# Shaping a nanobody interface against a YcfA-like protein

The target was a YcfA-like protein from Actinomycetes, possibly a single domain of it. The binding site combined a helical surface, bearing nonpolar and basic side chains, with neighbouring strands and loops. All structures and outcomes described here were predicted by computer, and none was measured.

Target sequence: MGVNYPSMKSSDLLHILAHLGYIEDRRVGSHRRLKANGRPDLTFAFHDGQTVPPGLVRKILAKDVGLSEVEIREILK

Starting nanobody: QVQLVESGGGLVQAGGSLRLSCAASGFLVSNYDMYWYRQAPGKEREWVAAIYTDGGPLEYADSVKGRFTISRDNAKNTVYLQMNSLKPEDTAVYYCYVADLGGYWGQGTQVTVSA

Backbone model:
């Protein structure tokens, strides 16, 4: 059984990433770079309140961060 | 460098149709997931449609399902949004977006749907 990814606001996604230890270490215009110990760097160009579709939530959590399905289910619970 | 340029917006009566284009340069649209967003005055920028490289299903916001279709033409390096059965609430600036490569937005194209 796979993960059911929701859409969410960019602020909600950033909140999840903060829970994973991500901290914004640089911002140039709309581009934000996030870093976390033991996790890959992330770069985004999100506007506040932007809706993130399910496929993009999946890409960020599963591919960019590299979380397992178990970890993602726990976070999205 | 990465650039996205939207076109095809305009004024249209309710029930009408428009096709938006997003011409990309600096990358191939076949290689990256592509998105359409829109922003009405005083509102947050809202996701509309997504097309994925992994062959996954096209995705649409509930408010546009059945009326809008996203597609891409790799030979022209362009992504399209076909908008049918337009309603006044579809009035917004429409933006093309690539989440990869650090994230890039186009400058937008205005769509105005009159009653």
């Amino acid at each position: 059984m796979g993960v059911n990814y929701p859409s969410m606001k960019s602020s909600d996604l950033l909140h999840i990433l903060a829970h994973l230890g991500y901290i914004e270490d640089r911002r140039v215009g709309s581009h934000r770079r996030l870093k976390a110990n033991g996790r890959p760097d992330l770069t985004f160009a999100f506007h506040d309140g932007q809706t993130v579709p399910p496929g993009l939530v999946r890409k960020i959590l599963a591919k960019d961060v590299g979380l397992s399905e178990v970890e993602i289910r726990e976070i999205l619970k | 460098q990465v650039q996205l340029v939207e076109s095809g917006g305009g004024l249209v009566q309710a029930g009408g149709s428009l096709r938006l284009s997003c011409a990309a340069s600096g990358f191939l649209v076949s290689n990256y997931d592509m998105y359409w967003y829109r922003q009405a005055p005083g509102k947050e920028r809202e996701w509309v449609a997504a097309i994925y490289t992994d062959g996954g299903p096209l995705e649409y916001a509930d408010s546009v399902k059945g009326r809008f279709t996203i597609s891409r033409d790799n030979a022209k390096n362009t992504v399209y949004l076909q908008m049918n059965s337009l309603k006044p609430e579809d009035t917004a600036v429409y933006y093309c977006y690539v989440a990869d490569l650090g994230g890039y937005w186009g400058q937008g194209t205005q769509v105005t749907v009159s009653a």

Residues are numbered sequentially along each chain, not by an antibody scheme. Each mutant carried one change to the nanobody and was compared with the incumbent, the best design up to that point.

## 1. Y52F

Tyr52, in CDR2, lay against target Gly55 and hydrogen-bonded to its backbone. For Y52F, the model expected binding to fall steeply, and the change was dropped. The mutant could not be placed reliably on the target. Phenylalanine lacks only the hydroxyl, which suggests that the hydrogen bond anchored this loop.

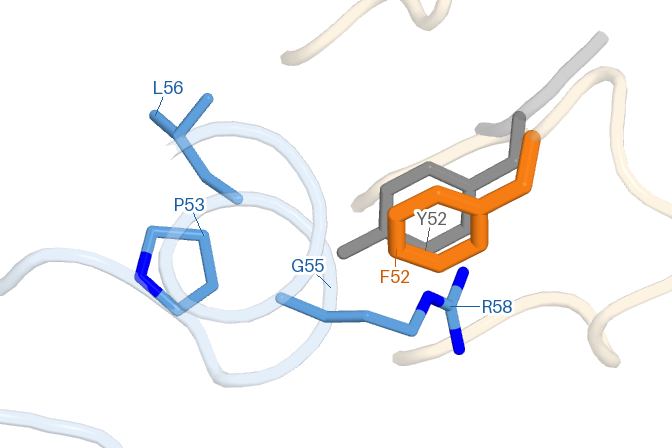
Y52F near target Pro53, Gly55, Leu56 and Arg58, with the old side chain gray, the new one orange and target residues blue. Only one of the repeated predictions is pictured each time, with dashes for its possible hydrogen bonds; the description keeps to bonds found in a majority of the models.

## 2. Y97S

Tyr97, in CDR3, rested on target Phe46. Engineered into the incumbent, Y97S greatly loosened predicted binding and was rejected. No dependable binding arrangement emerged, perhaps because serine was too small to fill the space left by the ring.

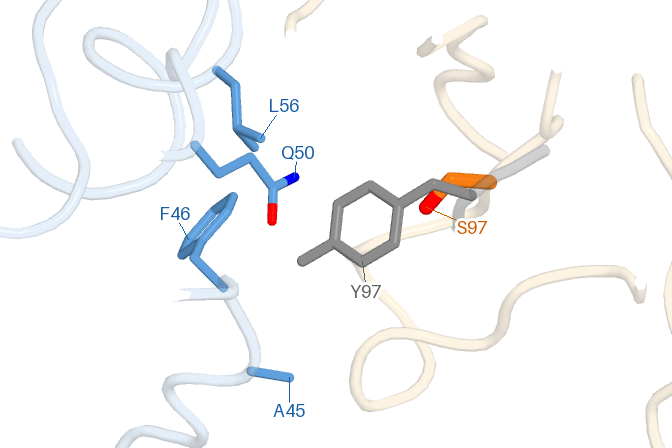
Y97S near target Ala45, Phe46, Gln50 and Leu56.

## 3. G56D

Gly56, in CDR2, made no lasting contact with the target. Versus the incumbent, G56D was predicted to bind better, and it was carried forward. Aspartate made no lasting contact either, so direct interactions did not explain the gain. Its negative charge may have suited the basic target helix from a distance.

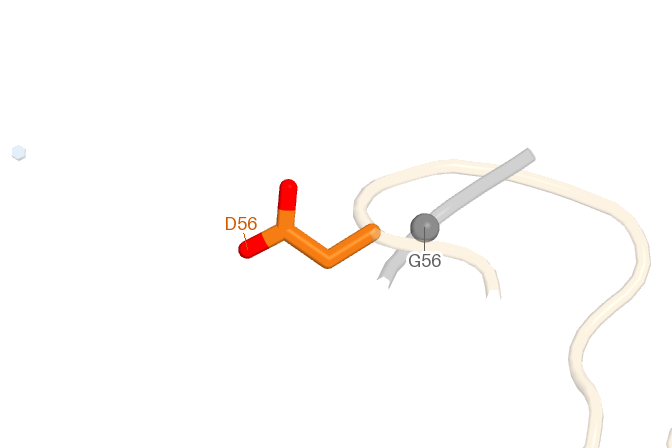
G56D, with no target residue close enough to be drawn.

## 4. Y35I

Tyr35, in CDR1, packed against target Pro53 and Leu56. The computed outcome of Y35I was a more stable complex, and this mutant became the incumbent. Isoleucine only grazed those residues, but binder Asp33 gained a salt bridge to target Lys59, and framework Trp47 formed hydrogen bonds with target Ser7 and Thr51. Binder Asp100 also lost its unfavorable proximity to target Asp64. Despite some losses around target Ala45 and His47, the smaller nonpolar side chain probably let the surfaces settle together better.

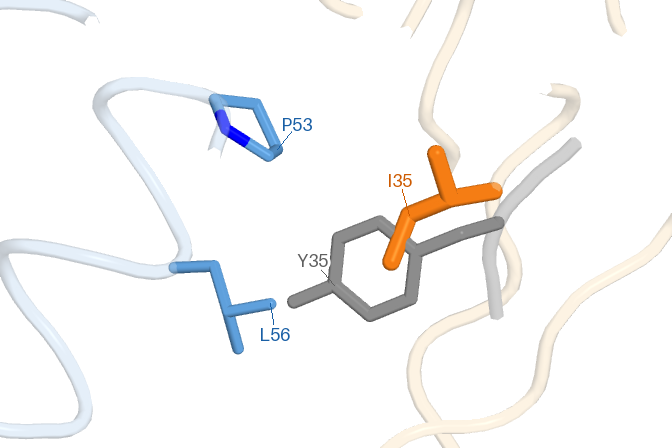
Y35I near target Pro53 and Leu56.

## 5. Y52E

Binder Tyr52 still packed on target Gly55 and bonded to its backbone. Y52E was predicted to be a major setback and was discarded. Glutamate stayed against Gly55 and formed a salt bridge with target Arg58, but the backbone hydrogen bond vanished, as did the bridge from binder Asp33 to target Lys59. Both replacements thus pointed to a need for the tyrosine hydroxyl.

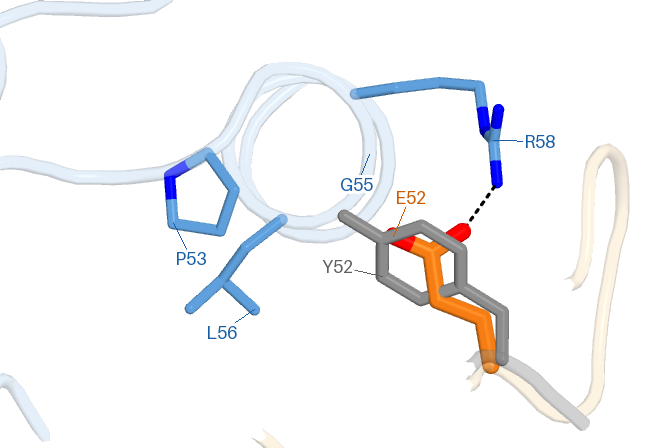
Y52E near target Pro53, Gly55, Leu56 and Arg58.

## 6. D54E

Asp54, in CDR2, formed salt bridges with target Arg58 and Lys63. Against the target, D54E made for an essentially unchanged binder in the model, so the incumbent stood. The longer glutamate kept Lys63, while binder Asp56 took over Arg58, an exchange that plausibly preserved the charge pairing.

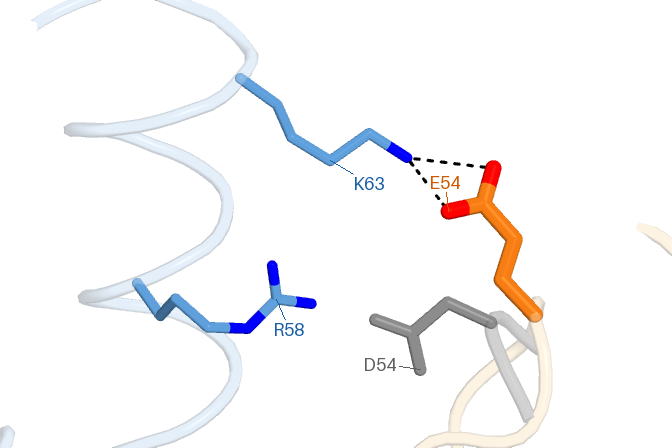
D54E near target Arg58 and Lys63.

## 7. D100Q

Asp100, in CDR3, made a salt bridge with target Lys59. For D100Q, the model expected binding to hold, and the change was not adopted. Glutamine scarcely reached the lysine, but binder Asp33, Thr53 and Asp54 all gained contacts with it. These alternative partners probably compensated for the missing charge.

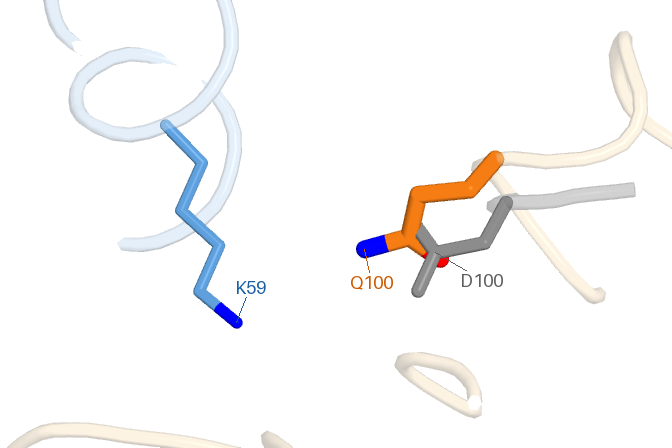
D100Q near target Lys59.

## 8. G102L

The backbone of Gly102, in CDR3, hydrogen-bonded to target His31. Introduced into the incumbent, G102L roughly preserved predicted binding and was set aside. Leucine retained the bond, which required no particular side chain, and binder Tyr104 came to rest on His31. The extra bulk seemed to be accommodated without benefit.

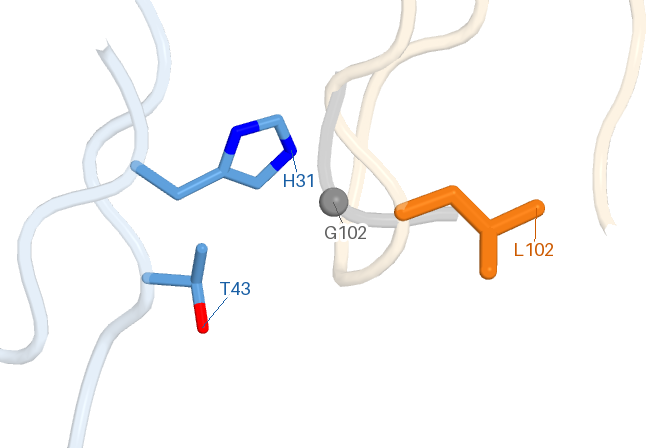
G102L near target His31 and Thr43.

## 9. Y97R

Binder Tyr97 now bonded to the backbone of target Ala45 as well as packing on Phe46. Relative to the incumbent, Y97R was predicted to bind far worse and was rejected. Arginine kept both interactions, but hydrogen bonds were lost from binder Tyr37 to target Gln50 and from binder Gly103 to target His31. The long, charged side chain may have disturbed its neighbours.

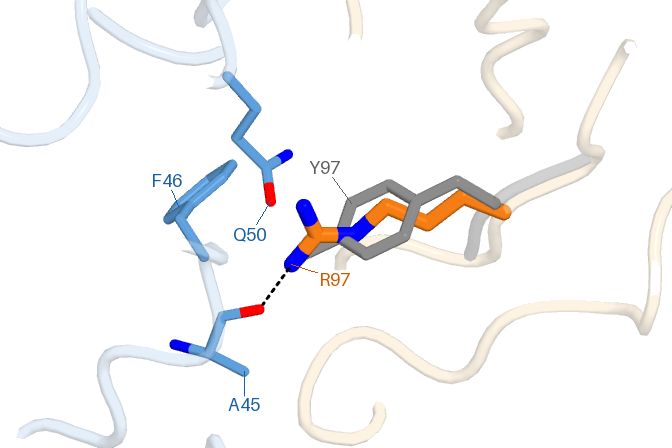
Y97R near target Ala45, Phe46 and Gln50.

## 10. G103L

Gly103, in CDR3, hydrogen-bonded through its backbone to target His31. In the computation, G103L left the stability of the complex about the same, and it was not retained. Leucine kept the bond and added packing on target Ser30 and Ala45. However, binder Gly102 lost its bond to His31 and binder Asp100 its bridge to target Lys59, so gains and losses apparently cancelled.

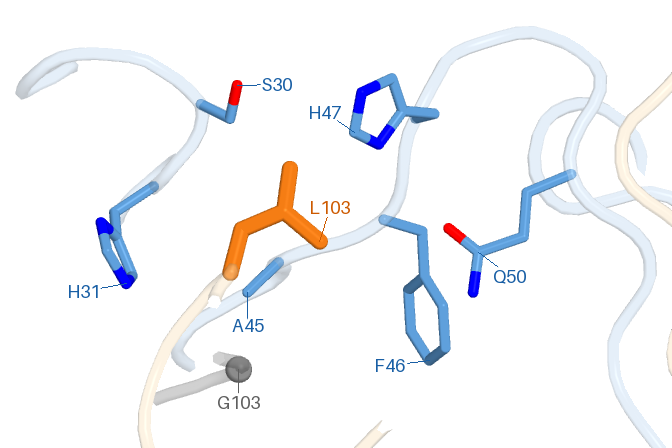
G103L near target Ser30, His31, Ala45, Phe46, His47 and Gln50.

## 11. Y97H

Binder Tyr97 remained against target Phe46 and bonded to the Ala45 backbone. The model judged Y97H a likely improvement, and it joined G56D and Y35I in the incumbent. Histidine itself only brushed Ala45, but binder Gly102 formed a backbone-to-backbone hydrogen bond with that residue, and framework Arg45 packed on target His47 and Gln50. The bridge from binder Asp33 to target Lys59 was lost. Given the serine and arginine results, a compact ring probably filled this space while letting its neighbours approach.

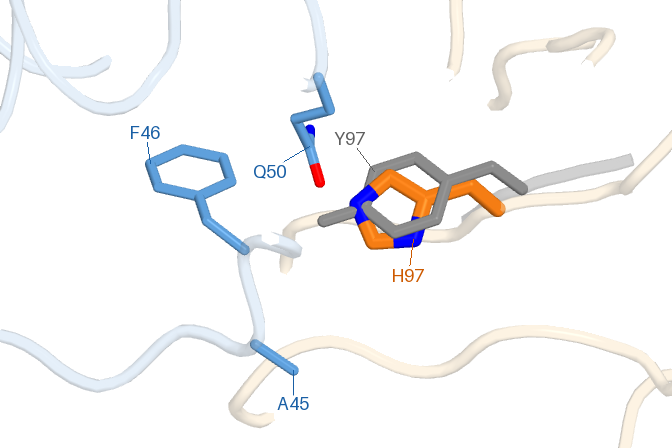
Y97H near target Ala45, Phe46 and Gln50.

## 12. A99V

Ala99, in CDR3, touched target Leu56. Against the target, A99V made for a worse binder in the prediction, and alanine stayed. Valine still met Leu56, but binder Ile35 no longer did, and binder Trp47 lost packing on target Ser7 and Val52. The branched side chain may have wedged the surfaces apart.

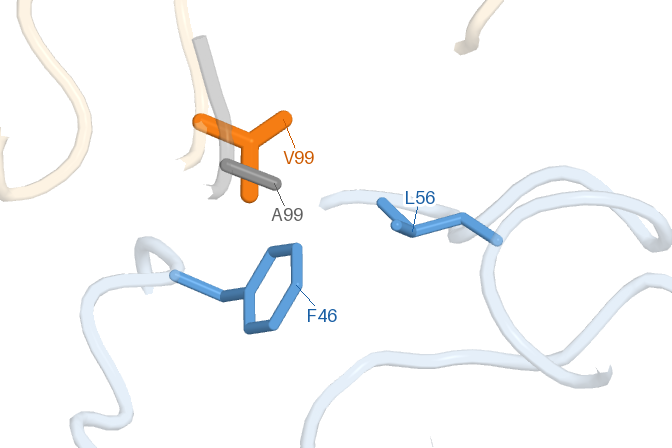
A99V near target Phe46 and Leu56.

## 13. D54E

With His97 now present, binder Asp54 still bridged target Arg58 and Lys63. For D54E in this background, the model expected binding to fall sharply, and the mutant was discarded. Glutamate hardly reached Lys63, and binder Asp56 did not take over Arg58. Packing was also lost on target Leu56 and His31. Tolerance of the longer acid therefore seemed to depend on the rest of the interface.

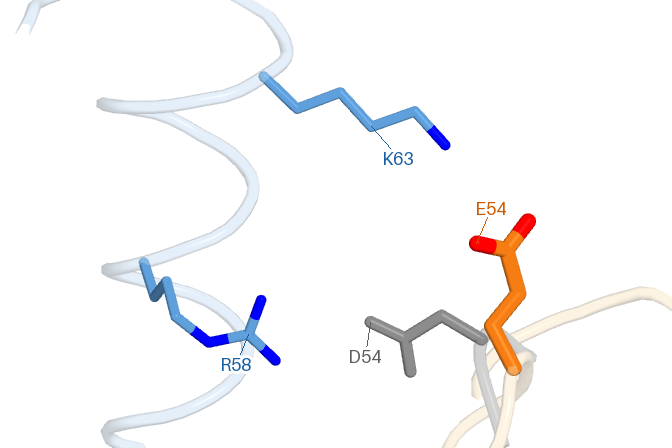
D54E near target Arg58 and Lys63.

## 14. G102N

Binder Gly102 now paired backbone to backbone with target Ala45. Built into the incumbent, G102N greatly weakened predicted binding and was rejected. Asparagine engaged target His31 instead, and packing was lost on target His47, Val52 and Leu56. Leucine had been tolerated here before the Ala45 bond formed, so this newer loop arrangement may have depended on glycine.

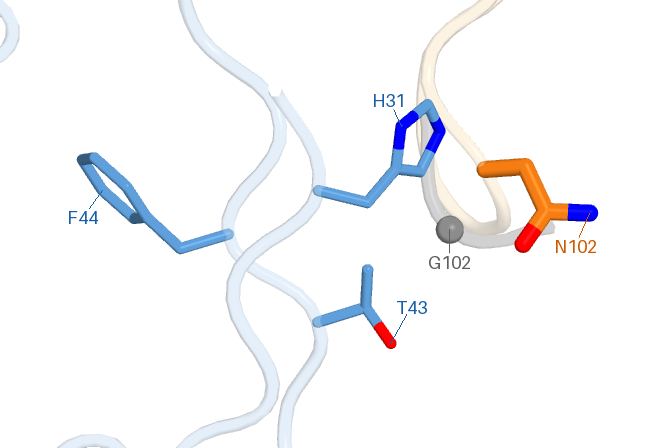
G102N near target His31, Thr43 and Phe44.

## 15. G55N

The binder's Gly55, in CDR2, had no persistent partner on the target. Compared with the incumbent, G55N was predicted to bind about equally well and was not adopted. Asparagine found no partner either, consistent with a position outside the interface.

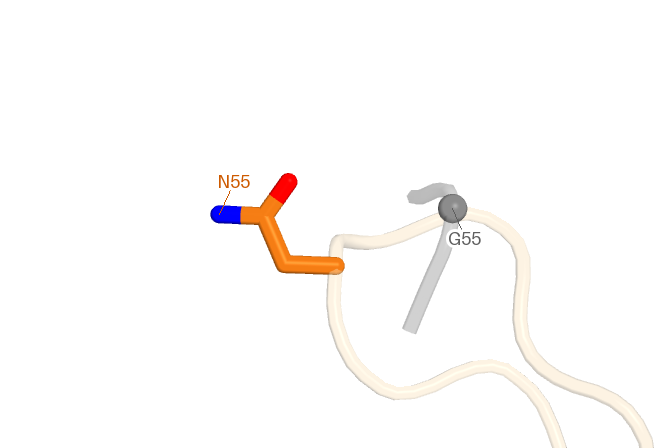
G55N, with no target residue close enough to be drawn.

## 16. Y104T

Tyr104, in CDR3, packed on target His31. The modelled outcome of Y104T was a less stable complex, so tyrosine remained. Threonine made no sustained contact, probably because it was too short to replace the ring against the histidine.

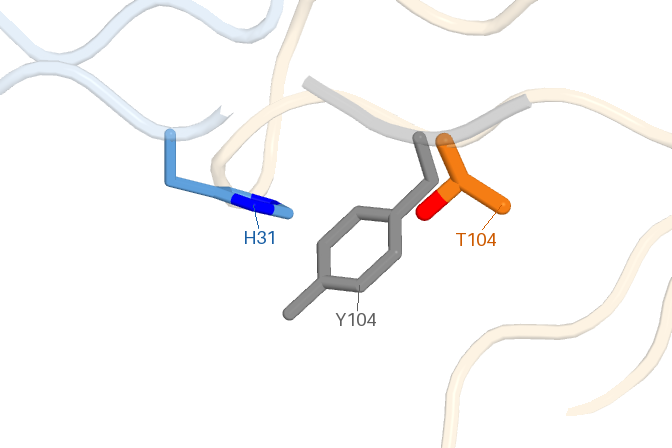
Y104T near target His31.

## The final design and the target's preferences

The best design combined Y35I, G56D and Y97H, and was predicted to bind far better than the starting nanobody, with a confidently modelled interface.

Final nanobody: QVQLVESGGGLVQAGGSLRLSCAASGFLVSNYDMIWYRQAPGKEREWVAAIYTDGDPLEYADSVKGRFTISRDNAKNTVYLQMNSLKPEDTAVYYCHVADLGGYWGQGTQVTVSA

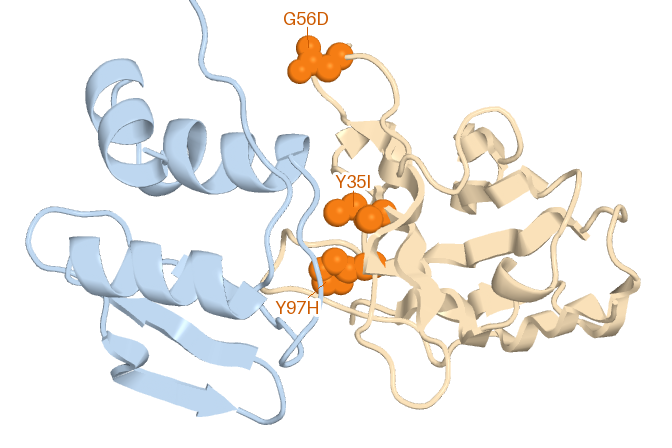
The final complex, with the target pale blue, the binder pale orange and the side chains that differ from the start as orange spheres.

On the target's helix and the adjoining loop, the predictions favored binder Tyr52 bonding to the target Gly55 backbone, and modest nonpolar side chains, binder Ile35 and Ala99, against target Leu56. They also favored acidic CDR2 residues: Asp54 paired with target Arg58 and Lys63, and Asp56 helped without a steady contact. Binder Asp100 met target Lys59 but was replaceable by glutamine when tested.

In CDR3, the predictions favored a compact ring at position 97, glycine at 102 against the target Ala45 backbone, and tyrosine at 104 on target His31. Framework Tyr37, Glu44, Arg45, Trp47 and Trp105 covered the target's loops, although these positions were never varied.

The predictions argued against removing the hydroxyl at binder position 52, placing serine or arginine at 97, enlarging 99 to valine or shortening 104 to threonine. Once His97 was present, they also disfavored glutamate at 54 and asparagine at 102.